Student: The target is a PTS EIIB type-4 domain-containing protein from the Terrabacteria group: MSVKFVRIDDRLLHGQVVTTWLKRYDIEQAIIVSEEVAQDKTRQMILKLAAPSGLRVVFFSPEKLIKVLEKSEVTRSTLLLFTNPREVYECIEGGVEIPFLNVGNMSKTESNEKITAGVAVTEEDRSYFKKIIDAGVNVEIQMVPTDKVSQMKDFIGGND

The starting design is a 67-residue minibinder: SLMARILEAVLEGLMEKIRNGELNRKGFRKAIKIVRDVFGDEPIKQFLKLLRKNSKEIDEAFRRANQ

Folding the sequences together gives this model.
């Protein structure tokens, strides 16, 4: 299987953090899965320029990712990169196989609440994480590979 | 430095979009926020300095494209 790592990071390809994960899994391409980013050519240009040399960067909506994976297998070593749990769940519902989800960063805003140092969530985010966990996905919180791992279920619980 | 070259390339890409009529002043301000989101607080300081250094060229590009 060529999808090696699936991550939520609302800063996408931000800095040294992403580079560490890319090396850990020998990643050859990042597919950024976001409806908003897929429609934002300026953001795409900036992200491609920020990406480490040699990394192929691809931009899909959740709908596009679902369709692509229905018809073909990904042959390159691939990171799937999301900004929120809603779009992760959309892909799961569409038949994309995601047995493991890393949550690396979800930035604090006025509308959300921190559950760890690097992860803040709304009630909507909690609801989608519950759905993802109930679908059988192992959801871990870890910003960099050297951090201790936290389990998302410990902060939001699963369905009763 | 590598970061300086990347930020210069970002500015050149933005200027091309301005010249092509694909980016207005509101979109340019949004792009500055995207640079901060992508690169972080220290590189954004460098980028703002680069924008100030090139402000005449940026304003001229908007004037020519907007009309």
């Amino acid at each position: 299987m060529s999808v090696k790592f699936v991550r939520i990071d609302d800063r996408l390809l931000h800095g040294q953090v992403v580079t560490t994960w890319l090396k850990r899994y020998d990643i050859e391409q990042a597919i950024i899965v976001s409806e908003e980013v897929a429609q934002d050519k300026t953001r795409q240009m900036i992200l491609k320029l920020a990406a480490p040399s040699g990394l192929r960067v691809v931009f899909f909506s959740p709908e596009k990712l679902i369709k692509v994976l229905e018809k073909s297998e990904v042959t390159r070593s691939t990171l799937l990169l999301f900004t929120n749990p809603r779009e992760v769940y959309e892909c799961i519902e569409g038949g994309v196989e995601i047995p493991f989800l890393n949550v690396g960063n979800m930035s604090k805003t006025e509308s959300n609440e921190k559950i760890t140092a690097g992860v803040a969530v709304t009630e909507e985010d909690r609801s989608y994480f519950k759905k993802i966990i109930d679908a059988g996905v192992n959801v871990e919180i870890q910003m960099v590979p050297t951090d201790k791992v936290s389990q998302m279920k410990d902060f939001i619980g699963g369905n009763d | 430095s590598l970061m300086a070259r990347i930020l210069e390339a970002v500015l050149e890409g933005l200027m091309e979009k301005i010249r092509n009529g694909e980016l207005n002043r509101k979109g340019f301000r949004k792009a500055i926020k995207i640079v901060r989101d992508v690169f972080g607080d220290e590189p954004i300081k460098q980028f703002l300095k680069l924008l100030r250094k090139n402000s005449k060229e940026i304003d001229e590009a908007f004037r020519r494209a907007n009309q």

Where do they meet?

Tutor: The binder's first two helices lie against a largely hydrophobic target helix carrying Thr42, Arg43, Met45, Ile46, Leu47, Leu49 and Ala50, with His14 and Asp40 in nearby loops. All the structures and binding outcomes here come from prediction, not measurement.

Student: Each round starts from the best design so far, the template. What does Gly13Leu/Val38Thr do?

Tutor: Binder Gly13, in helix 1, grazes target Met45, while Val38, in helix 2, rests on target Ile46 and Leu47. Predicted affinity is about the same, so the template stays. Leu13 now sits against Met45, but Thr38 keeps only Ile46. A gain may be cancelling a loss.

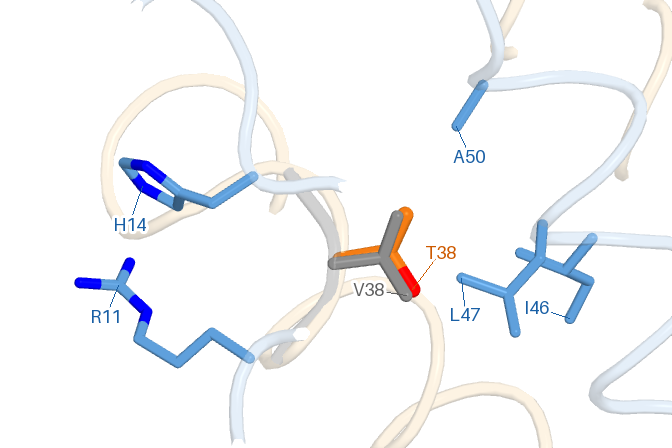
Val38Thr, with the old side chain gray, the new one orange, and target residues including Ile46 and Leu47 blue. The close-ups each come from a single predicted structure, whose polar contacts are dashed; some don't hold up in repeat predictions, and the text doesn't count them.

Student: What about Phe28Leu, in helix 2?

Tutor: Phe28 has no lasting contact with the target. The variant scores level with the template and is set aside. Leucine makes no steady contact either, so the ring seems dispensable.

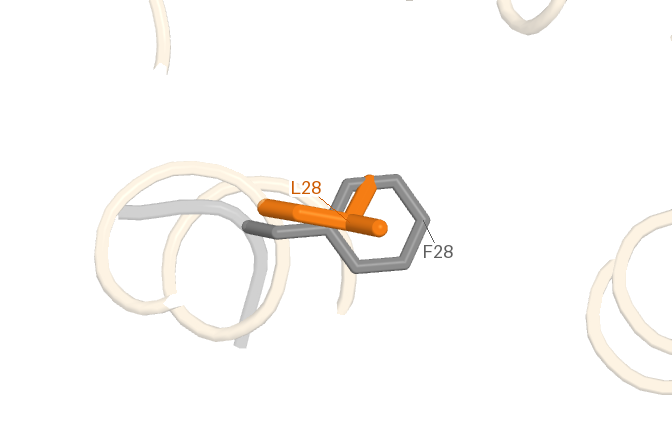
Phe28Leu, with no target residue close enough to draw.

Student: And the same swap further along, Phe39Leu?

Tutor: Phe39 ends helix 2, lying against target Ala50. Predicted affinity is lower, and the binder cannot be placed with confidence. Beside so small a target side chain, a broad ring may fill space that leucine cannot.

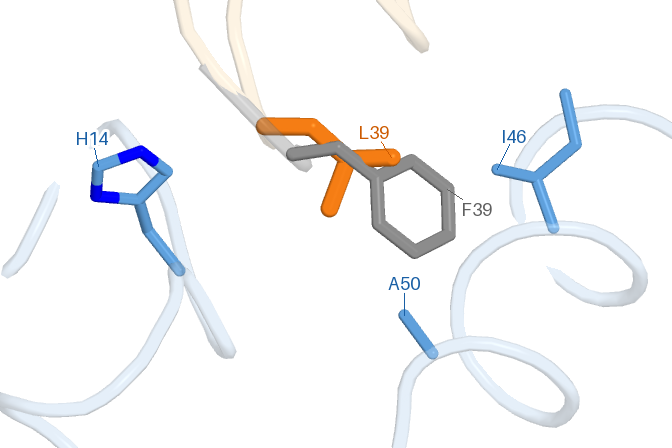
Phe39Leu overlaid on the template's pose, near target His14, Ile46 and Ala50.

Student: How does Lys17Ile/Phe39Ser fare?

Tutor: Lys17, in helix 1, lies along target Thr42 and Met45, and Phe39 meets target Ala50. This pair scores below the template, with no reliable binding position. Losing the ring is a plausible cause, though the lysine change may contribute.

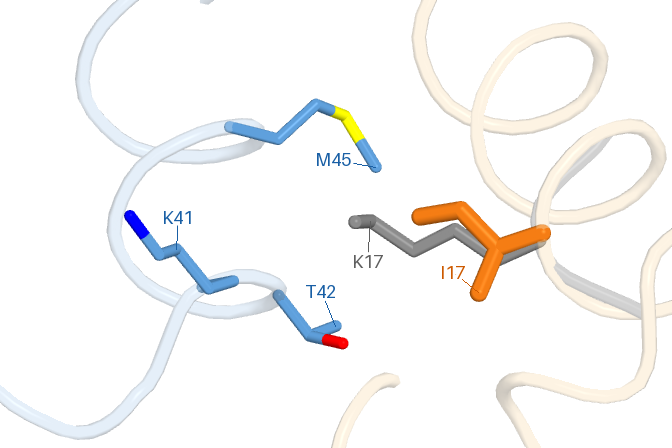
Lys17Ile overlaid on the template's pose, near target Lys41, Thr42 and Met45.

Student: What happens with Ala9Gly/Val10Tyr?

Tutor: Both original residues touch target Leu49 from helix 1. Predicted affinity is lower, and the binder's placement becomes uncertain. Glycine could loosen the helix, or tyrosine could crowd Leu49; this round cannot separate the two.

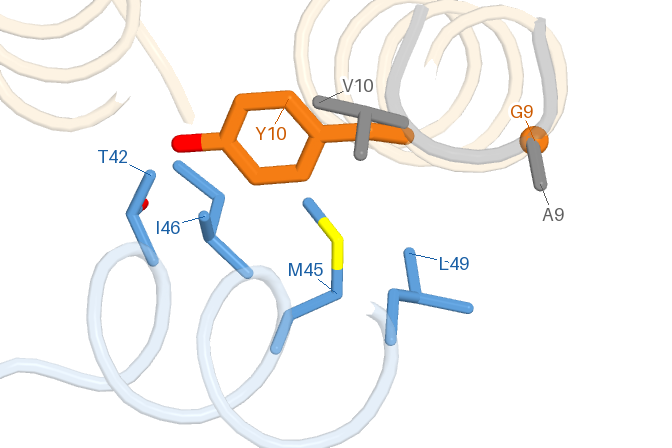
Ala9Gly/Val10Tyr overlaid on the template's pose, near target Met45, Ile46 and Leu49.

Student: And Ile34Leu?

Tutor: Ile34, in helix 2, presses against target Arg43 and Ile46. The change scores below the template and leaves no dependable docking arrangement. Leucine is just as large and similarly hydrophobic, so where the side chain branches probably matters.

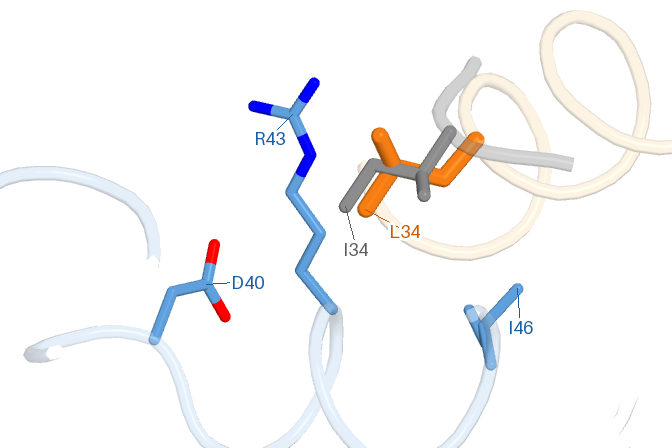
Ile34Leu beside target Asp40, Arg43 and Ile46.

Student: What comes of Ala9Leu/Ala31Glu?

Tutor: Ala9 contacts target Leu49, and Ala31, in helix 2, skims target Thr42 and Ile46. Predicted affinity is lower, with no well-defined complex. Leucine may be too bulky, or glutamate may bring an unpaired charge against the hydrophobic patch.

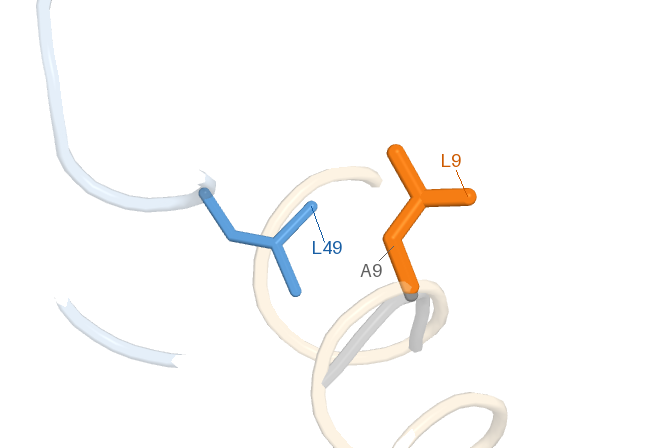
Ala9Leu overlaid on the template's pose, near target Leu49.

Student: What about Gly13Ala/Ile44Ser?

Tutor: Gly13 only brushes target Met45, and binder Ile44, in helix 3, has no steady target contact. This design scores far above the starting one and becomes the template. Ala13 now nestles against Met45, Ser44 stays off the interface, and binder Phe39 gains contact with target Ile46. Alanine plausibly steadies the helix while its methyl group fills a small gap, but neither change appears alone, so the credit cannot be assigned.

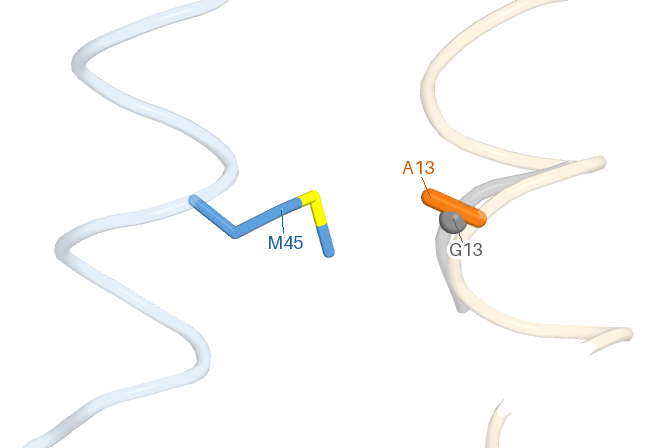
Gly13Ala beside target Met45.

Student: With those two carried forward, what does Phe39Arg do?

Tutor: In this template Phe39 touches target Ile46 and Ala50 and has a backbone hydrogen bond to target His14. Predicted affinity is far lower, and no trustworthy pose emerges. A flexible, charged side chain is probably a poor partner for those nonpolar residues.

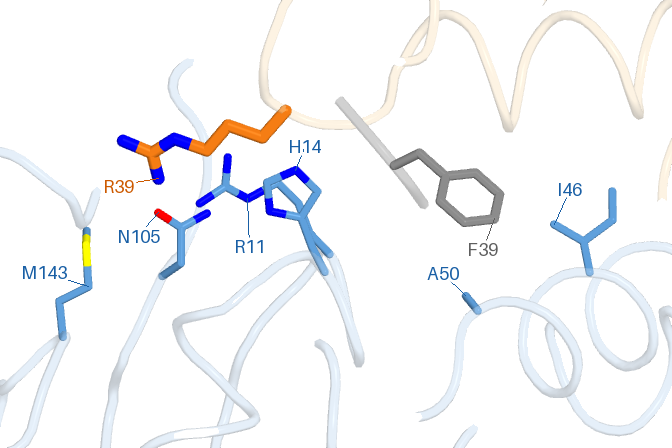
Phe39Arg overlaid on the template's pose, with target residues including His14, Ile46 and Ala50.

Student: And Phe39His?

Tutor: The same contacts with target His14, Ile46 and Ala50 are at stake. Histidine scores far below the template, leaving the binder's position unresolved. Its ring is smaller and more polar, which suggests that aromatic character alone is not enough.

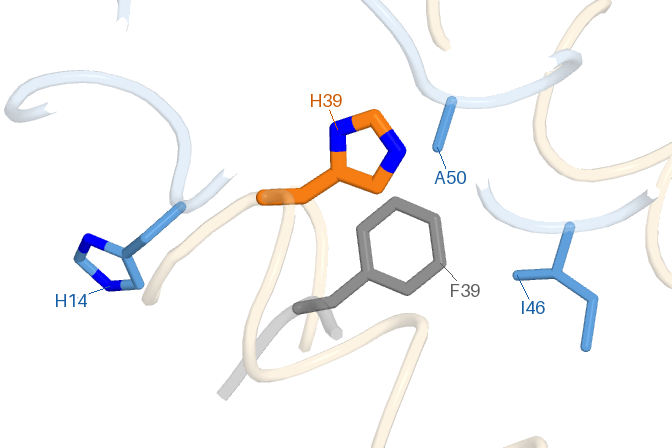
Phe39His beside target His14, Ile46 and Ala50.

Student: How does Ala13Leu/Val38Ala turn out?

Tutor: Ala13 meets target Met45, and Val38 spans target Ile46 and Leu47. Predicted affinity is far lower, without a convincing placement. Leu13 is accommodated alongside Thr38 in the first round, so trimming position 38 may be the larger problem, though giving up Ala13 could also cost something.

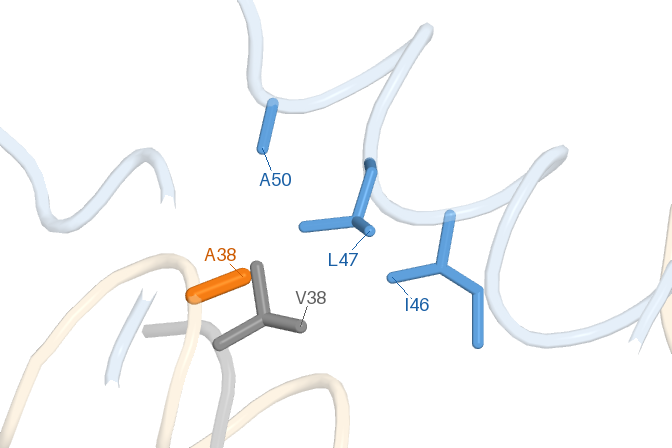
Val38Ala beside target Ile46, Leu47 and Ala50.

Student: What of Leu14Gln/Gly40Tyr?

Tutor: Binder Leu14, in helix 1, leans on target Met45; binder Gly40, in the loop after helix 2, just reaches target His14. The pair scores far below the template, and its docking is uncertain. Glutamine may weaken a hydrophobic contact, or the turn may need glycine's flexibility.

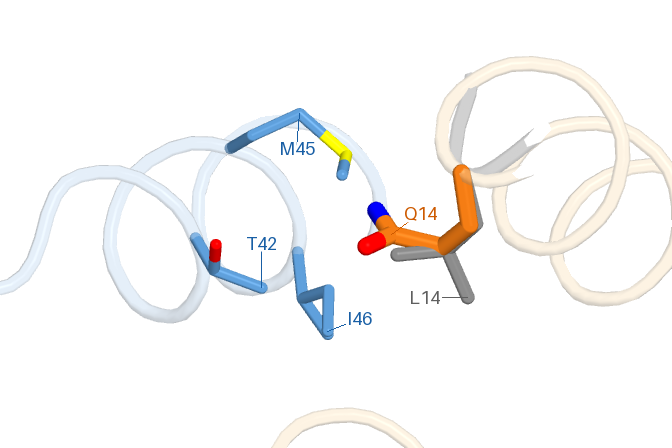
Leu14Gln overlaid on the template's pose, near target Thr42, Met45 and Ile46.

Student: And Gln46Glu?

Tutor: Binder Gln46 sits in helix 3 without a regular target partner. Predicted affinity is essentially unchanged, and the template stands. Glutamate finds no partner either, which probably explains why the added charge matters little.

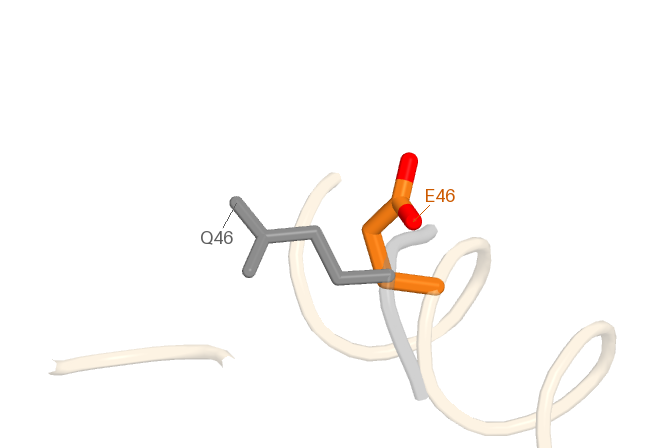
Gln46Glu, with no target residue within drawing range.

Student: What does Leu2Pro/Arg5Lys do?

Tutor: Both positions lie at the start of helix 1, off the interface. The variant scores about even with the template and is not kept. Neither new residue engages the target, and proline is often tolerated in a helix's first turn.

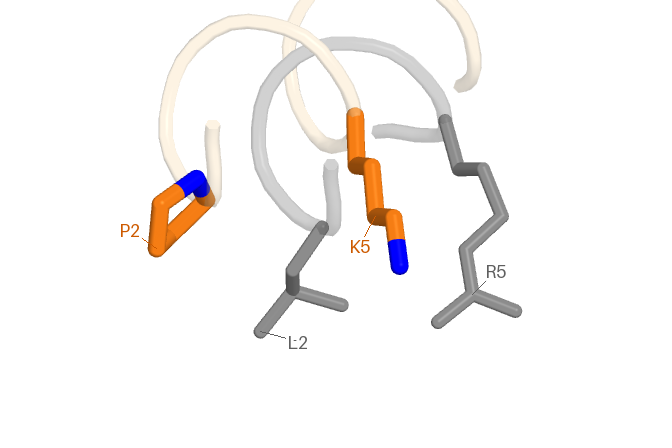
Leu2Pro/Arg5Lys, with no target residue near enough to show.

Student: How about Val38Glu/Phe39Leu?

Tutor: Together Val38 and Phe39 cover target Ile46, Leu47 and Ala50, with the backbone bond to target His14. Predicted affinity is far lower, and the complex is poorly defined. Phe39Leu is already unfavorable alone in the starting design, and a charge against the hydrophobic patch likely adds to the harm.

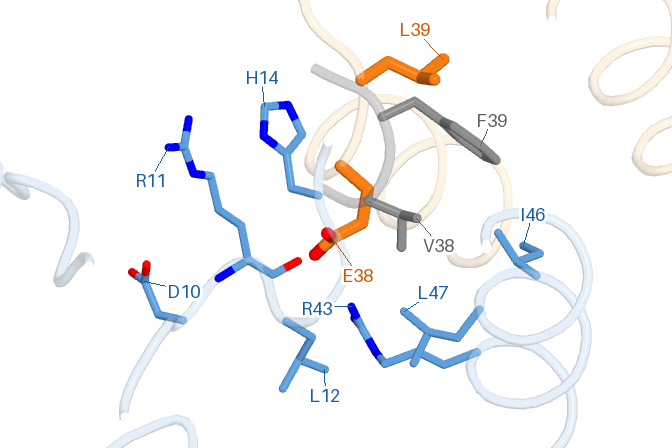
Val38Glu/Phe39Leu overlaid on the template's pose, with target residues including His14, Arg43, Ile46 and Leu47.

Student: And Ile6Pro?

Tutor: Ile6, in helix 1, makes only glancing contact with target Leu49. Predicted affinity is higher, so this becomes the template. Pro6 touches Leu49 just as lightly, and binder Phe39 loses its contact with target Ile46. The contacts do not explain the gain.

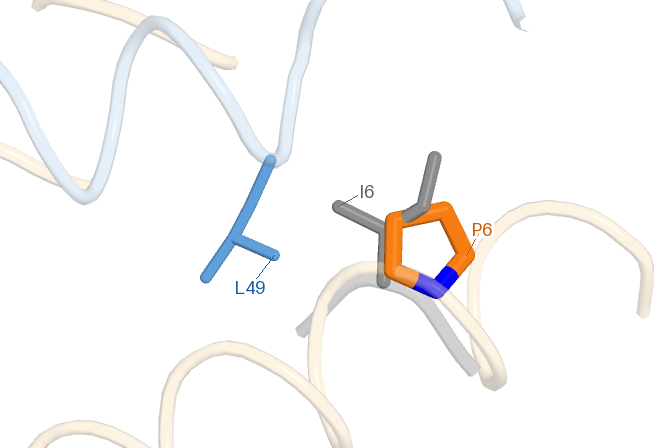
Ile6Pro beside target Leu49.

Student: What happens with Val35Ile/Ala65Val?

Tutor: Val35, in helix 2, sits against target Ile46, while Ala65, in helix 3, has no steady target contact. This variant scores far below the template. Ile35 still meets Ile46 and Val65 stays off the interface, so the contacts offer no clear cause. Extra bulk might strain either the interface or the binder's own fold.

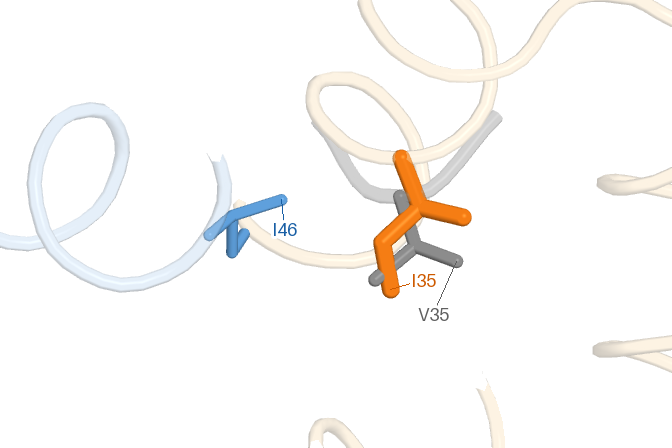
Val35Ile beside target Ile46.

Student: Which design is best overall?

Tutor: The one carrying Ile6Pro/Gly13Ala/Ile44Ser, which scores far above the start and has a confidently predicted interface: SLMARPLEAVLEALMEKIRNGELNRKGFRKAIKIVRDVFGDEPSKQFLKLLRKNSKEIDEAFRRANQ

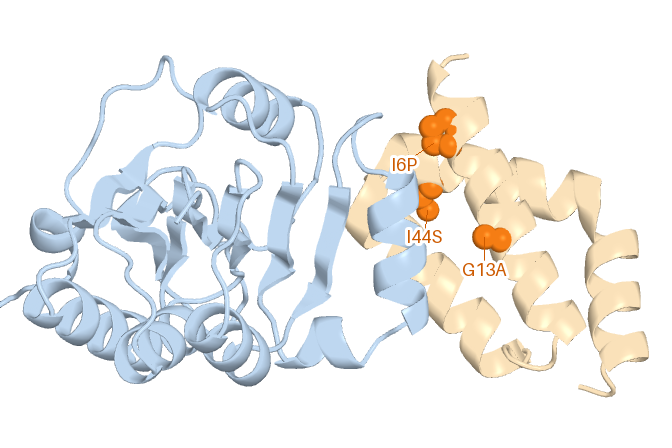
The final complex, with the target pale blue, the binder pale orange, and side chains that differ from the start as orange spheres.

Student: So what does this target want from a binder?

Tutor: The predictions favor a closely fitted hydrophobic face built from two helices. On binder helix 1, Val10 meets target Leu49, while Ala13, Leu14 and Lys17 gather around target Met45. That suggests modest nonpolar side chains at 10 and 13, a larger one at 14, and a long hydrocarbon stem at 17.

On helix 2, the beta-branched Ile34, Val35 and Val38 surround target Ile46, with Val38 also reaching Leu47. Phe39 covers target Ala50 and is favored over leucine, histidine and arginine. Charges suit the rim, where binder Lys30 and Asp37 form salt bridges with target Asp40 and Arg43, respectively.

The predictions also favor keeping Pro6, for unclear reasons, and Ala13 together with Ser44. They argue against putting charged or strongly polar groups into the hydrophobic face, and against assuming that a similar side chain will fit: even Ile34Leu lowers predicted affinity.